A binder for this protein tyrosine phosphatase has to satisfy two kinds of chemistry at once. The site offers hydrophobic side chains that can be covered by nonpolar groups, but they lie among glutamates, basic residues and exposed backbone, all of which need polar partners if water is displaced.

The target sequence is: MDLDWPGCRNVRDVGGLPTADGRVVREGVLIRADSLQYLNADGIEAVRRSGVSRILDLRGDGEVAIAPTPFTGTPLAVRQSLADPADPDHGQATIVAACTWMLDKRPELFAAAVKAIADEQDGAVVVHCHGGKDRTGMIVALALSVAGVPEEEIVADYYLTQSRLAQWLEEQLAEEPEVAKHPEMIEFRDTRAESIVAILRHLDEKYGGPEAYLRHGGLTDEDLEKLRARLVA

The starting binder, an 87-residue miniprotein, is: SKEEILKYKQKLLEEILSKSKLSESRKELFRKLLEKEVGIPISAYRDFVRNVDDEENEEVFLAKFKTFEEIPEKNGRRIILAFLFGF

Predicted starting complex, target first:
Amino acid sequence: MDLDWPGCRNVRDVGGLPTADGRVVREGVLIRADSLQYLNADGIEAVRRSGVSRILDLRGDGEVAIAPTPFTGTPLAVRQSLADPADPDHGQATIVAACTWMLDKRPELFAAAVKAIADEQDGAVVVHCHGGKDRTGMIVALALSVAGVPEEEIVADYYLTQSRLAQWLEEQLAEEPEVAKHPEMIEFRDTRAESIVAILRHLDEKYGGPEAYLRHGGLTDEDLEKLRARLVA
Amino acid sequence: SKEEILKYKQKLLEEILSKSKLSESRKELFRKLLEKEVGIPISAYRDFVRNVDDEENEEVFLAKFKTFEEIPEKNGRRIILAFLFGF
Repeated sequence: MDLDWPGCRNVRDVGGLPTADGRVVREGVLIRADSLQYLNADGIEAVRRSGVSRILDLRGDGEVAIAPTPFTGTPLAVRQSLADPADPDHGQATIVAACTWMLDKRPELFAAAVKAIADEQDGAVVVHCHGGKDRTGMIVALALSVAGVPEEEIVADYYLTQSRLAQWLEEQLAEEPEVAKHPEMIEFRDTRAESIVAILRHLDEKYGGPEAYLRHGGLTDEDLEKLRARLVA
Repeated sequence: SKEEILKYKQKLLEEILSKSKLSESRKELFRKLLEKEVGIPISAYRDFVRNVDDEENEEVFLAKFKTFEEIPEKNGRRIILAFLFGF
């Protein structure tokens, strides 16, 4: 369900998604978003009215240094980057290759982000990066997989970002005419269903699935059960 | 061409700076950085200028600016992917 947070373009509650066992994901628990740096005063109020008790900022140190959010440095916001700033750039030419590189490089950071969702009991957890597209998409896909949401529904939720970011991407590219000359950069433009399918397949083939991946990253059976109990009605 | 792209981005930067409260000496730092680091997205300049626009402490401003100008050497591609493509 899309949420209207003035200043943001890609905000939705994942509640209402079906589980394979006939239940549904709870509303008011997990919200995915684009960067909160763009919130205006009405947008800040909208976040507060949404019952948010934790904001996981997945952005790297450089991104936050450029553009802190209205919540950066407050108790509501937790820095949970999915990369160590000392690591080299991934250097990968596609979304799938970049995402799988990140997953393989720092499984403990992905697991920590998912654990932070599980540990919060008081209100909704917001998870965001810059676009709410790929870093956010991976965390949401991991959480929804543990909740028992069928892959088709996880893919459909991921793909919703394509239309939500379309105008914003057009505006960014209009300011950067040089980018149109670099096909490898354009590979990162779209939110494609086949990208998240391939990422999920990588998790299956290399780790035995999203839960096994999260255990590899350090989550316990107790952590995973807390996550399920929080997400599923 | 590279020269035409720089002129275009300089025009966009001047629009950003003209709406800011920055001193001329601070604006000049951004102009020199753009000439040096053409690859930094204009949206990153816009967001950073917004971040520092009301910074009254010169030492704090210069520390923030130093962090910003060092990003291309450490994380330039990551910034491009995030700010232009939402990655």

Every structure here is a computer model, and each statement about binding rests on a prediction for the modelled interface, with nothing measured.

The binder's first and third helices face an acidic stretch of the target, Glu175 to Glu178. Its third and fourth helices meet the target's Ile66, while its C-terminal residues reach in near the target's His130 to Arg135. Each round makes a pair of changes to the current lead, initially this starting design, so an outcome belongs to the pair.

Round 1 makes F68E and F87V, and computed binding falls sharply. Phe68 in the fourth helix rests on the target's Ile66, a contact that glutamate gives up. At the C-terminus, Phe87 fills a pocket formed by the target's Ile95, Ala98, Cys99, Met102, Asp134 and Phe188. Valine keeps only the backbone hydrogen bond to the target's Arg135, and the binder shifts. Lost hydrophobic burial is the likely cost.

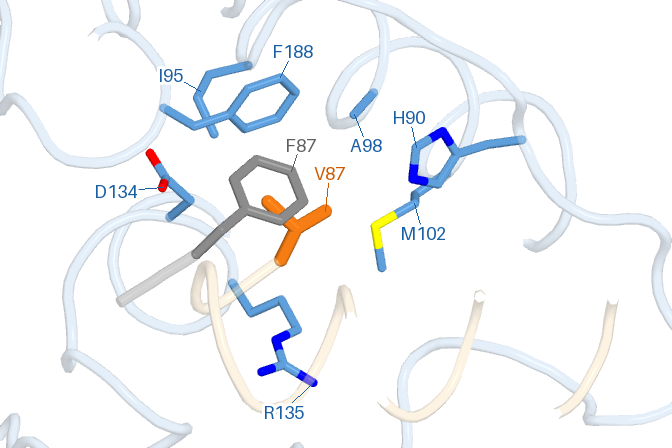
F87V near the target's Ile95, Ala98, Met102 and Phe188, with the old side chain gray, the new one orange and target residues blue. Each close-up shows one of several predicted models, with close polar atoms joined by dashes; a bond that most other predictions lack is treated as absent in the text.

Round 2 tries R46Y and L84I, and the variant is predicted to bind far worse, with no reliable placement on the target. In the lead, Arg46 of the third helix forms a salt bridge with the target's Glu175, which neutral tyrosine cannot reproduce. Leu84 in the fourth helix lies against the target's Glu176, and isoleucine's branch near the backbone may fit less well.

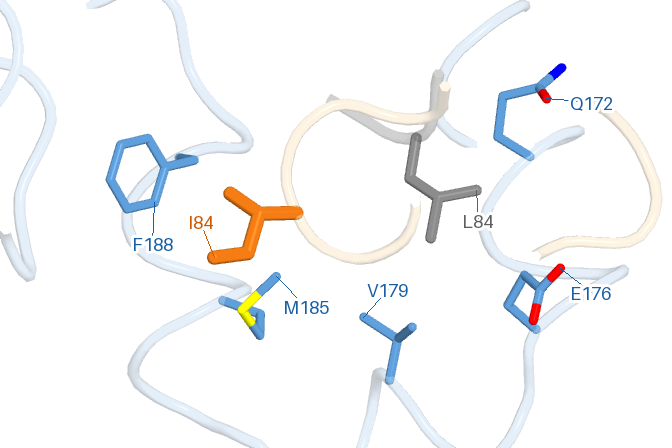
L84I laid onto the lead's pose, near the target's Gln172, Glu176 and Val179.

With A44S and L84V, round 3 underperforms badly in silico. Ala44 in the third helix grazes the target's Ile66, whereas serine makes no lasting contact. The binder moves, so Val84 meets the target's Glu63 instead of Glu176, and the binder's Leu81 leaves the target's Phe188. Leucine's shape may help hold this helix in register.

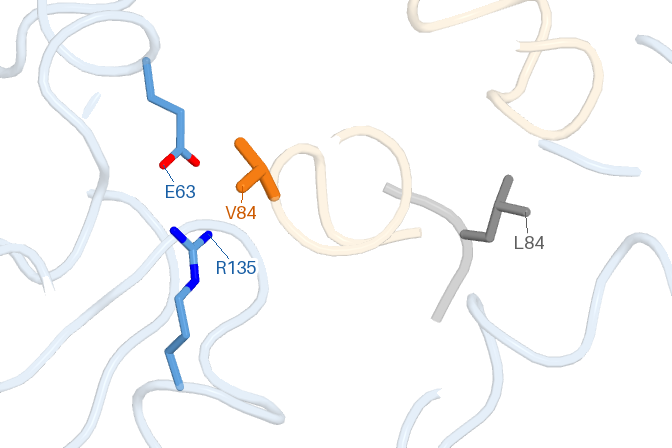
L84V near the target's Glu63 and Arg135, with the old binder laid onto the new pose.

Round 4 combines A44V and R77I, giving what is expected to be a much weaker binder. Valine does pack more fully against the target's Ile66. However, Arg77 in the fourth helix lies along the target's Asp89 and hydrogen-bonds to its His90 and Gln92 backbone, and isoleucine keeps none of this. That polar loop probably needs a long hydrogen-bond donor.

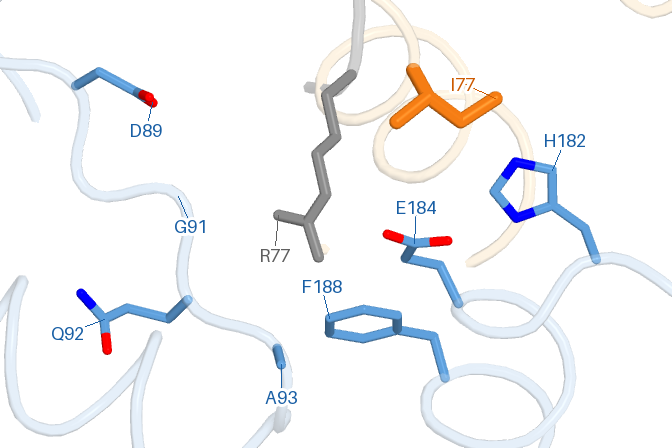
R77I beside the target's Asp89, Gly91, Gln92 and Glu184.

Round 5 brings R46N and R77S, and predicted binding drops steeply. The model cannot settle on a bound arrangement. Both replacements are polar, but they lack the charge and reach with which the arginines engage the target's Glu175 and its loop around Asp89. Polarity alone seems insufficient at one or both positions.

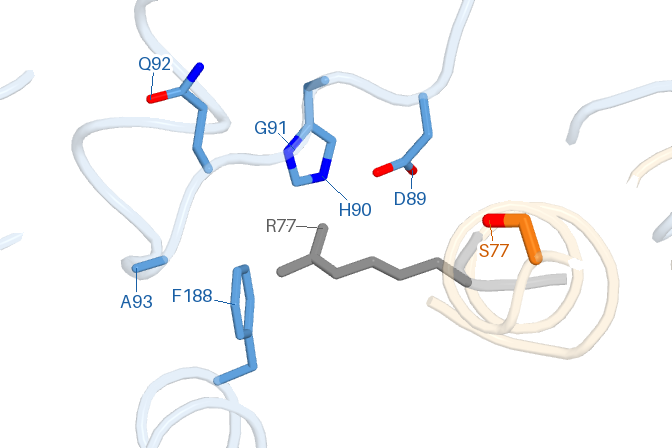
R77S laid onto the lead's pose, near the target's Asp89, His90 and Gln92.

In round 6, F48Q and T67V are predicted to bind far worse. Phe48 in the third helix covers the target's Ile66, and Thr67 in the fourth just brushes the target's Ala65. Neither replacement keeps a stable contact, and the binder slides. A polar amide is plausibly a poor cover for an isoleucine side chain.

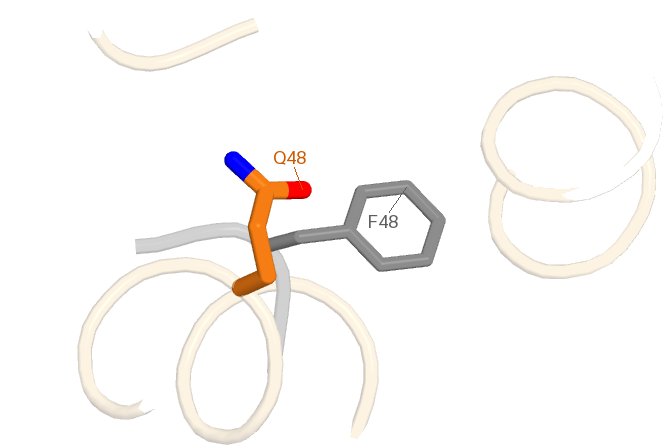
F48Q with the old binder laid onto the new pose, and no target residue near enough to draw.

Round 7 introduces S43L and R50L, and computed binding goes down heavily, leaving no dependable model of the complex. In the third helix, Ser43 hydrogen-bonds to the target's Gln172, while Arg50 sits at the edge of the target's Gln37 and Tyr38. Leucine side chains cannot hydrogen-bond, which may make them unsuitable for these polar surroundings.

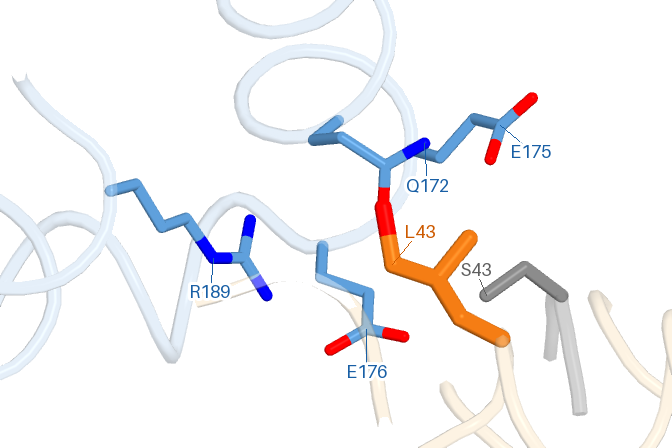
S43L near the target's Gln172, Glu175 and Glu176.

Round 8 makes Y8R and R78A, and the variant outperforms the current lead in silico. Tyr8 in the first helix rests on the target's Pro177 and hydrogen-bonds to its Ala174 backbone. Arginine gives up that bond but keeps the proline contact and adds a salt bridge to the target's Glu178. In the fourth helix, Ala78 loses arginine's hydrogen bonds to the backbone of the target's Asp87 and Pro88. The new charge pair is a plausible source of the gain, though it is not tested alone. Both changes are carried forward.

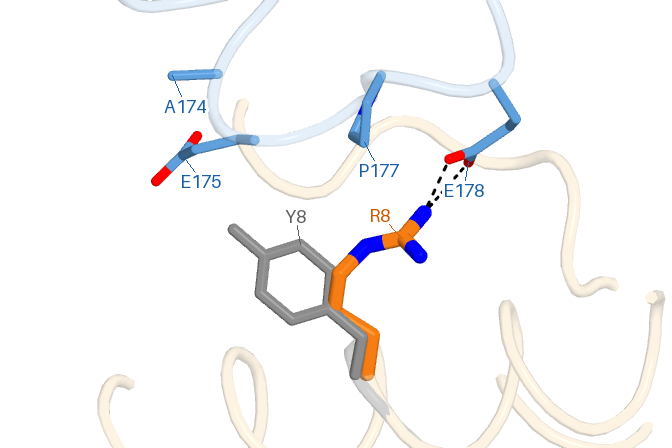
Y8R beside the target's Ala174, Pro177 and Glu178.

Round 9 applies F48A and K74N to this new lead, and the result is expected to be a far weaker binder. No trustworthy pose emerges. Alanine is probably too small to replace the phenyl ring over the target's Ile66. Lys74 in the fourth helix makes only glancing contact with the target's Asp89, although removing its charge could also contribute.

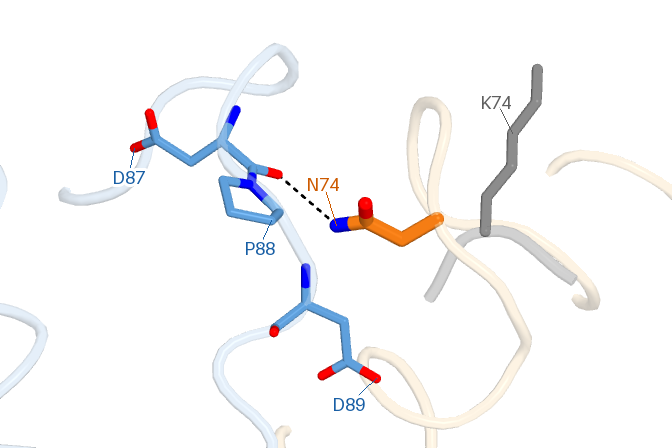
K74N near the target's Asp87, Pro88 and Asp89.

For round 10, E15K and D54E leave computed binding essentially unchanged. Neither position 15 in the first helix nor position 54 in a loop engages the target, before or after. Even a charge reversal appears to matter little away from the interface, and the current lead stays.

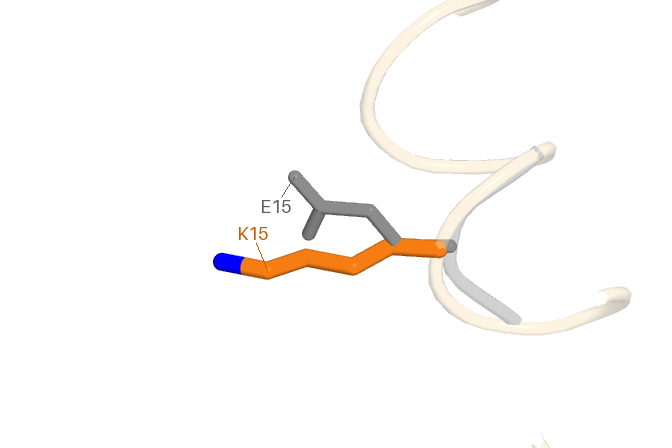
E15K, with no target residue near enough to draw.

Round 11 pairs F48N with R50K and underperforms by a wide margin in silico, without a credible docked structure. Asparagine offers a short polar group where phenylalanine covers the target's Ile66. Lysine preserves the charge of Arg50, but lacks the flat guanidinium group that may suit its neighbor, the target's Tyr38.

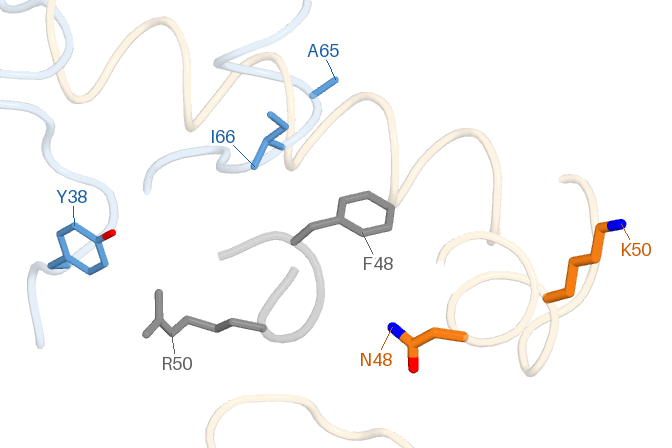
F48N and R50K laid onto the lead's pose, near the target's Tyr38, Ala65 and Ile66.

Round 12 makes F48M and I80T, and this design is predicted to bind better. Methionine keeps the contact with the target's Ile66, suggesting that position 48 needs hydrophobic bulk but not necessarily a ring. Ile80 in the fourth helix only skims the target's Met185, and threonine lets go of it. Elsewhere, the binder's Ile42 gains packing against the target's Glu175 and Glu176, and its Ala82 gains a backbone hydrogen bond to the target's His130, while some contacts with Ile66 and Met185 on the target lapse. A subtle reseating may explain the gain, and this becomes the current lead.

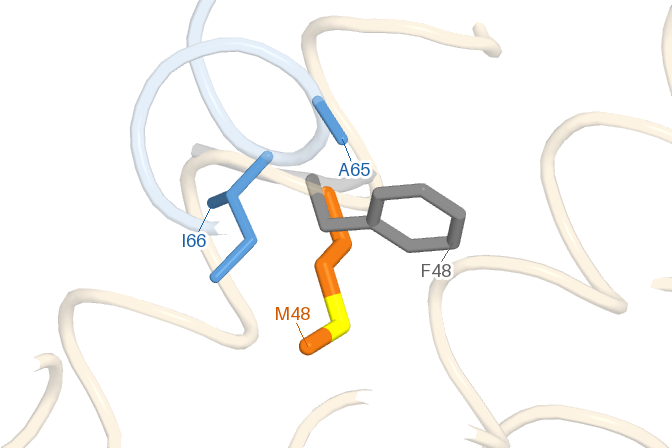
F48M beside the target's Ala65 and Ile66.

With S1G and T67K in round 13, computed binding declines sharply. The binder's N-terminal residue stays clear of the target, and Lys67 packs on the target's Ala65 more fully than threonine does. Farther off, the binder's Arg77 loses the target's Gly91 and Gln92, but the local contacts do not explain so large a drop.

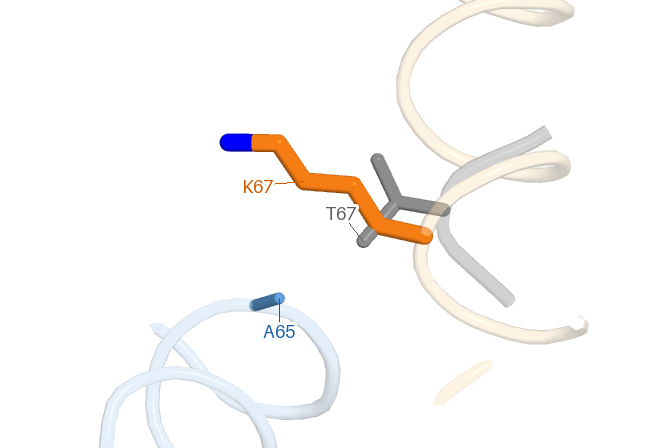
T67K next to the target's Ala65.

Round 14 tries P41V and F87L, which are expected to give a much weaker binder, and the placement becomes uncertain. Pro41, in the loop before the third helix, lightly touches the target's Glu176 and may stiffen the backbone there. Leucine at position 87, like valine earlier, may be unable to fill the pocket between the target's Met102 and Phe188.

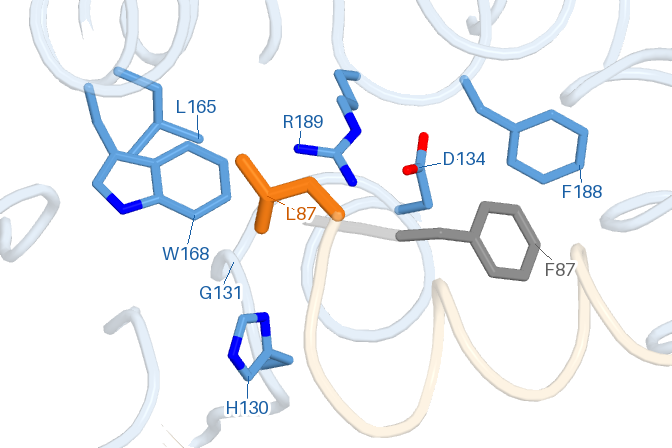
F87L with the target's His130, Asp134, Trp168 and Phe188.

In round 15, F68L and F85L strongly underperform in silico. Phe68 now only grazes the target's Ala65 and Ile66, so leucine has little to lose there. Phe85, at the end of the fourth helix, packs against the target's Val179, Glu184, Met185 and Phe188, with a backbone hydrogen bond to its Lys133. Leucine retains just the Met185 contact, making position 85 the likelier cause.

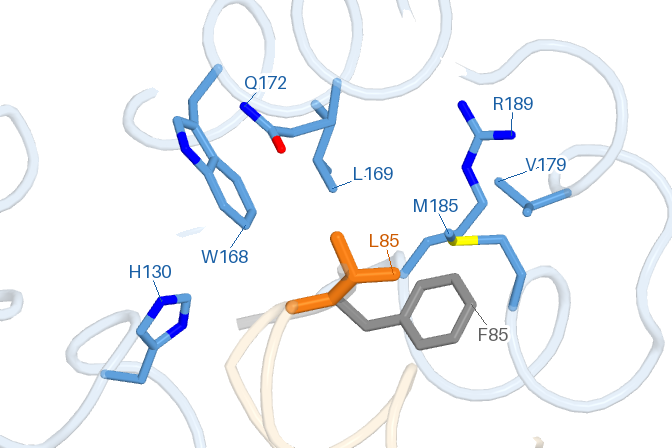
F85L among the target's Trp168, Val179, Met185 and Arg189.

Round 16 brings R8D and F83L, and the variant is predicted to bind much worse. Aspartate loses both the packing on the target's Pro177 and the salt bridge to its Glu178, and may be repelled by this acidic stretch. In the fourth helix, Phe83 spans the target's Ile66 and His130, while leucine reaches only the histidine. Either loss could matter.

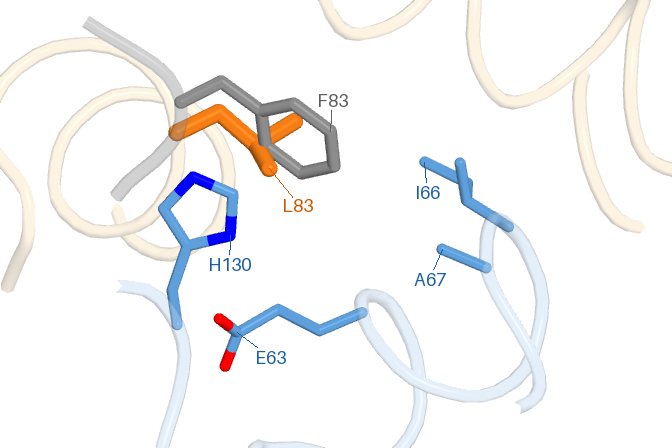
F83L near the target's Glu63, Ile66 and His130.

Round 17 makes L84F and G86A, and computed binding goes far down. The binder shifts, with Phe84 meeting the target's Glu63 and Ile66 in place of Glu176 and Val179. Gly86, in the C-terminal loop, forms a backbone hydrogen bond with the target's Gly131 that alanine loses. Extra bulk at either position may prevent the tail from seating.

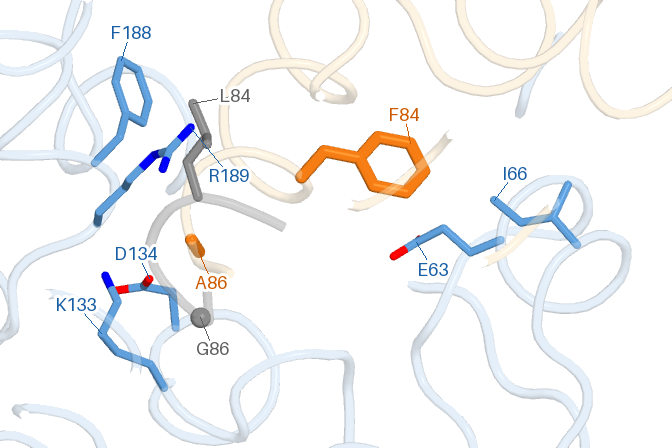
L84F and G86A near the target's Glu63, Ile66, Lys133 and Phe188, with the old binder laid onto the new pose.

With I5N and G86T, round 18 yields what is expected to be a far weaker binder. Asn5 in the first helix still touches the target's Glu178, as isoleucine does. Thr86 loses the bond to the target's Gly131 and meets its Arg189 instead. The binder moves, breaking the salt bridges from its Arg8 and Lys9. As with alanine, there may be no room for a side chain at position 86.

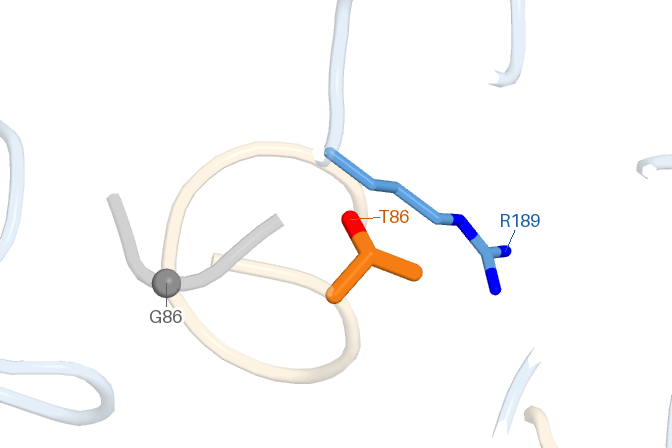
G86T beside the target's Arg189, with the old binder laid onto the new pose.

The best design overall comes from round 12. It carries Y8R, R78A, F48M and I80T, has a confidently modelled interface, and is predicted to bind far better than the start.

Its sequence is: SKEEILKRKQKLLEEILSKSKLSESRKELFRKLLEKEVGIPISAYRDMVRNVDDEENEEVFLAKFKTFEEIPEKNGRAITLAFLFGF

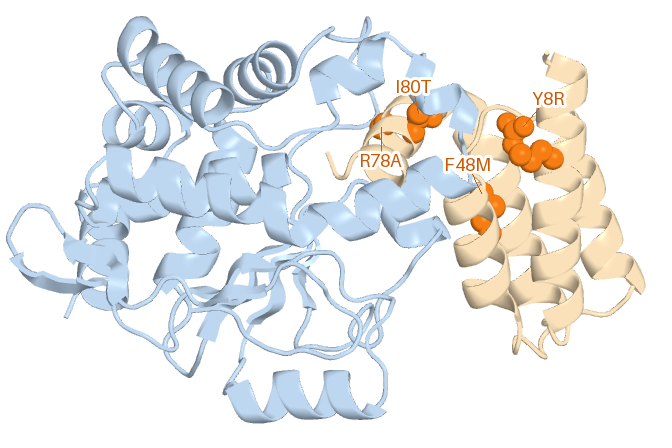
The final complex, with the target pale blue, the binder pale orange and side chains that differ from the start as orange spheres.

The predictions favor a binder that anchors its C-terminus with aromatic rings: Phe83 across the target's Ile66 and His130, Phe85 against its Val179 and Met185, and Phe87 in the pocket by its Met102 and Phe188. Between these, they favor leucine at position 84 and glycine at 86. Position 48 does best with a sizeable hydrophobic side chain, such as methionine, over the target's Ile66.

Around this core, the models favor positive charges facing the target's glutamates, with the binder's Arg8, Lys9 and Arg46 paired with Glu178, Glu176 and Glu175, respectively. They also favor keeping Ser43 by the target's Gln172, Arg50 by its Gln37 and Arg77 by its Gln92. Since all changes came in pairs, these individual preferences are inferences. What they suggest avoiding is smaller residues in place of the C-terminal rings, any side chain at 86, small or polar residues at 48, negative charge at 8, and loss of the arginines at 46 and 77.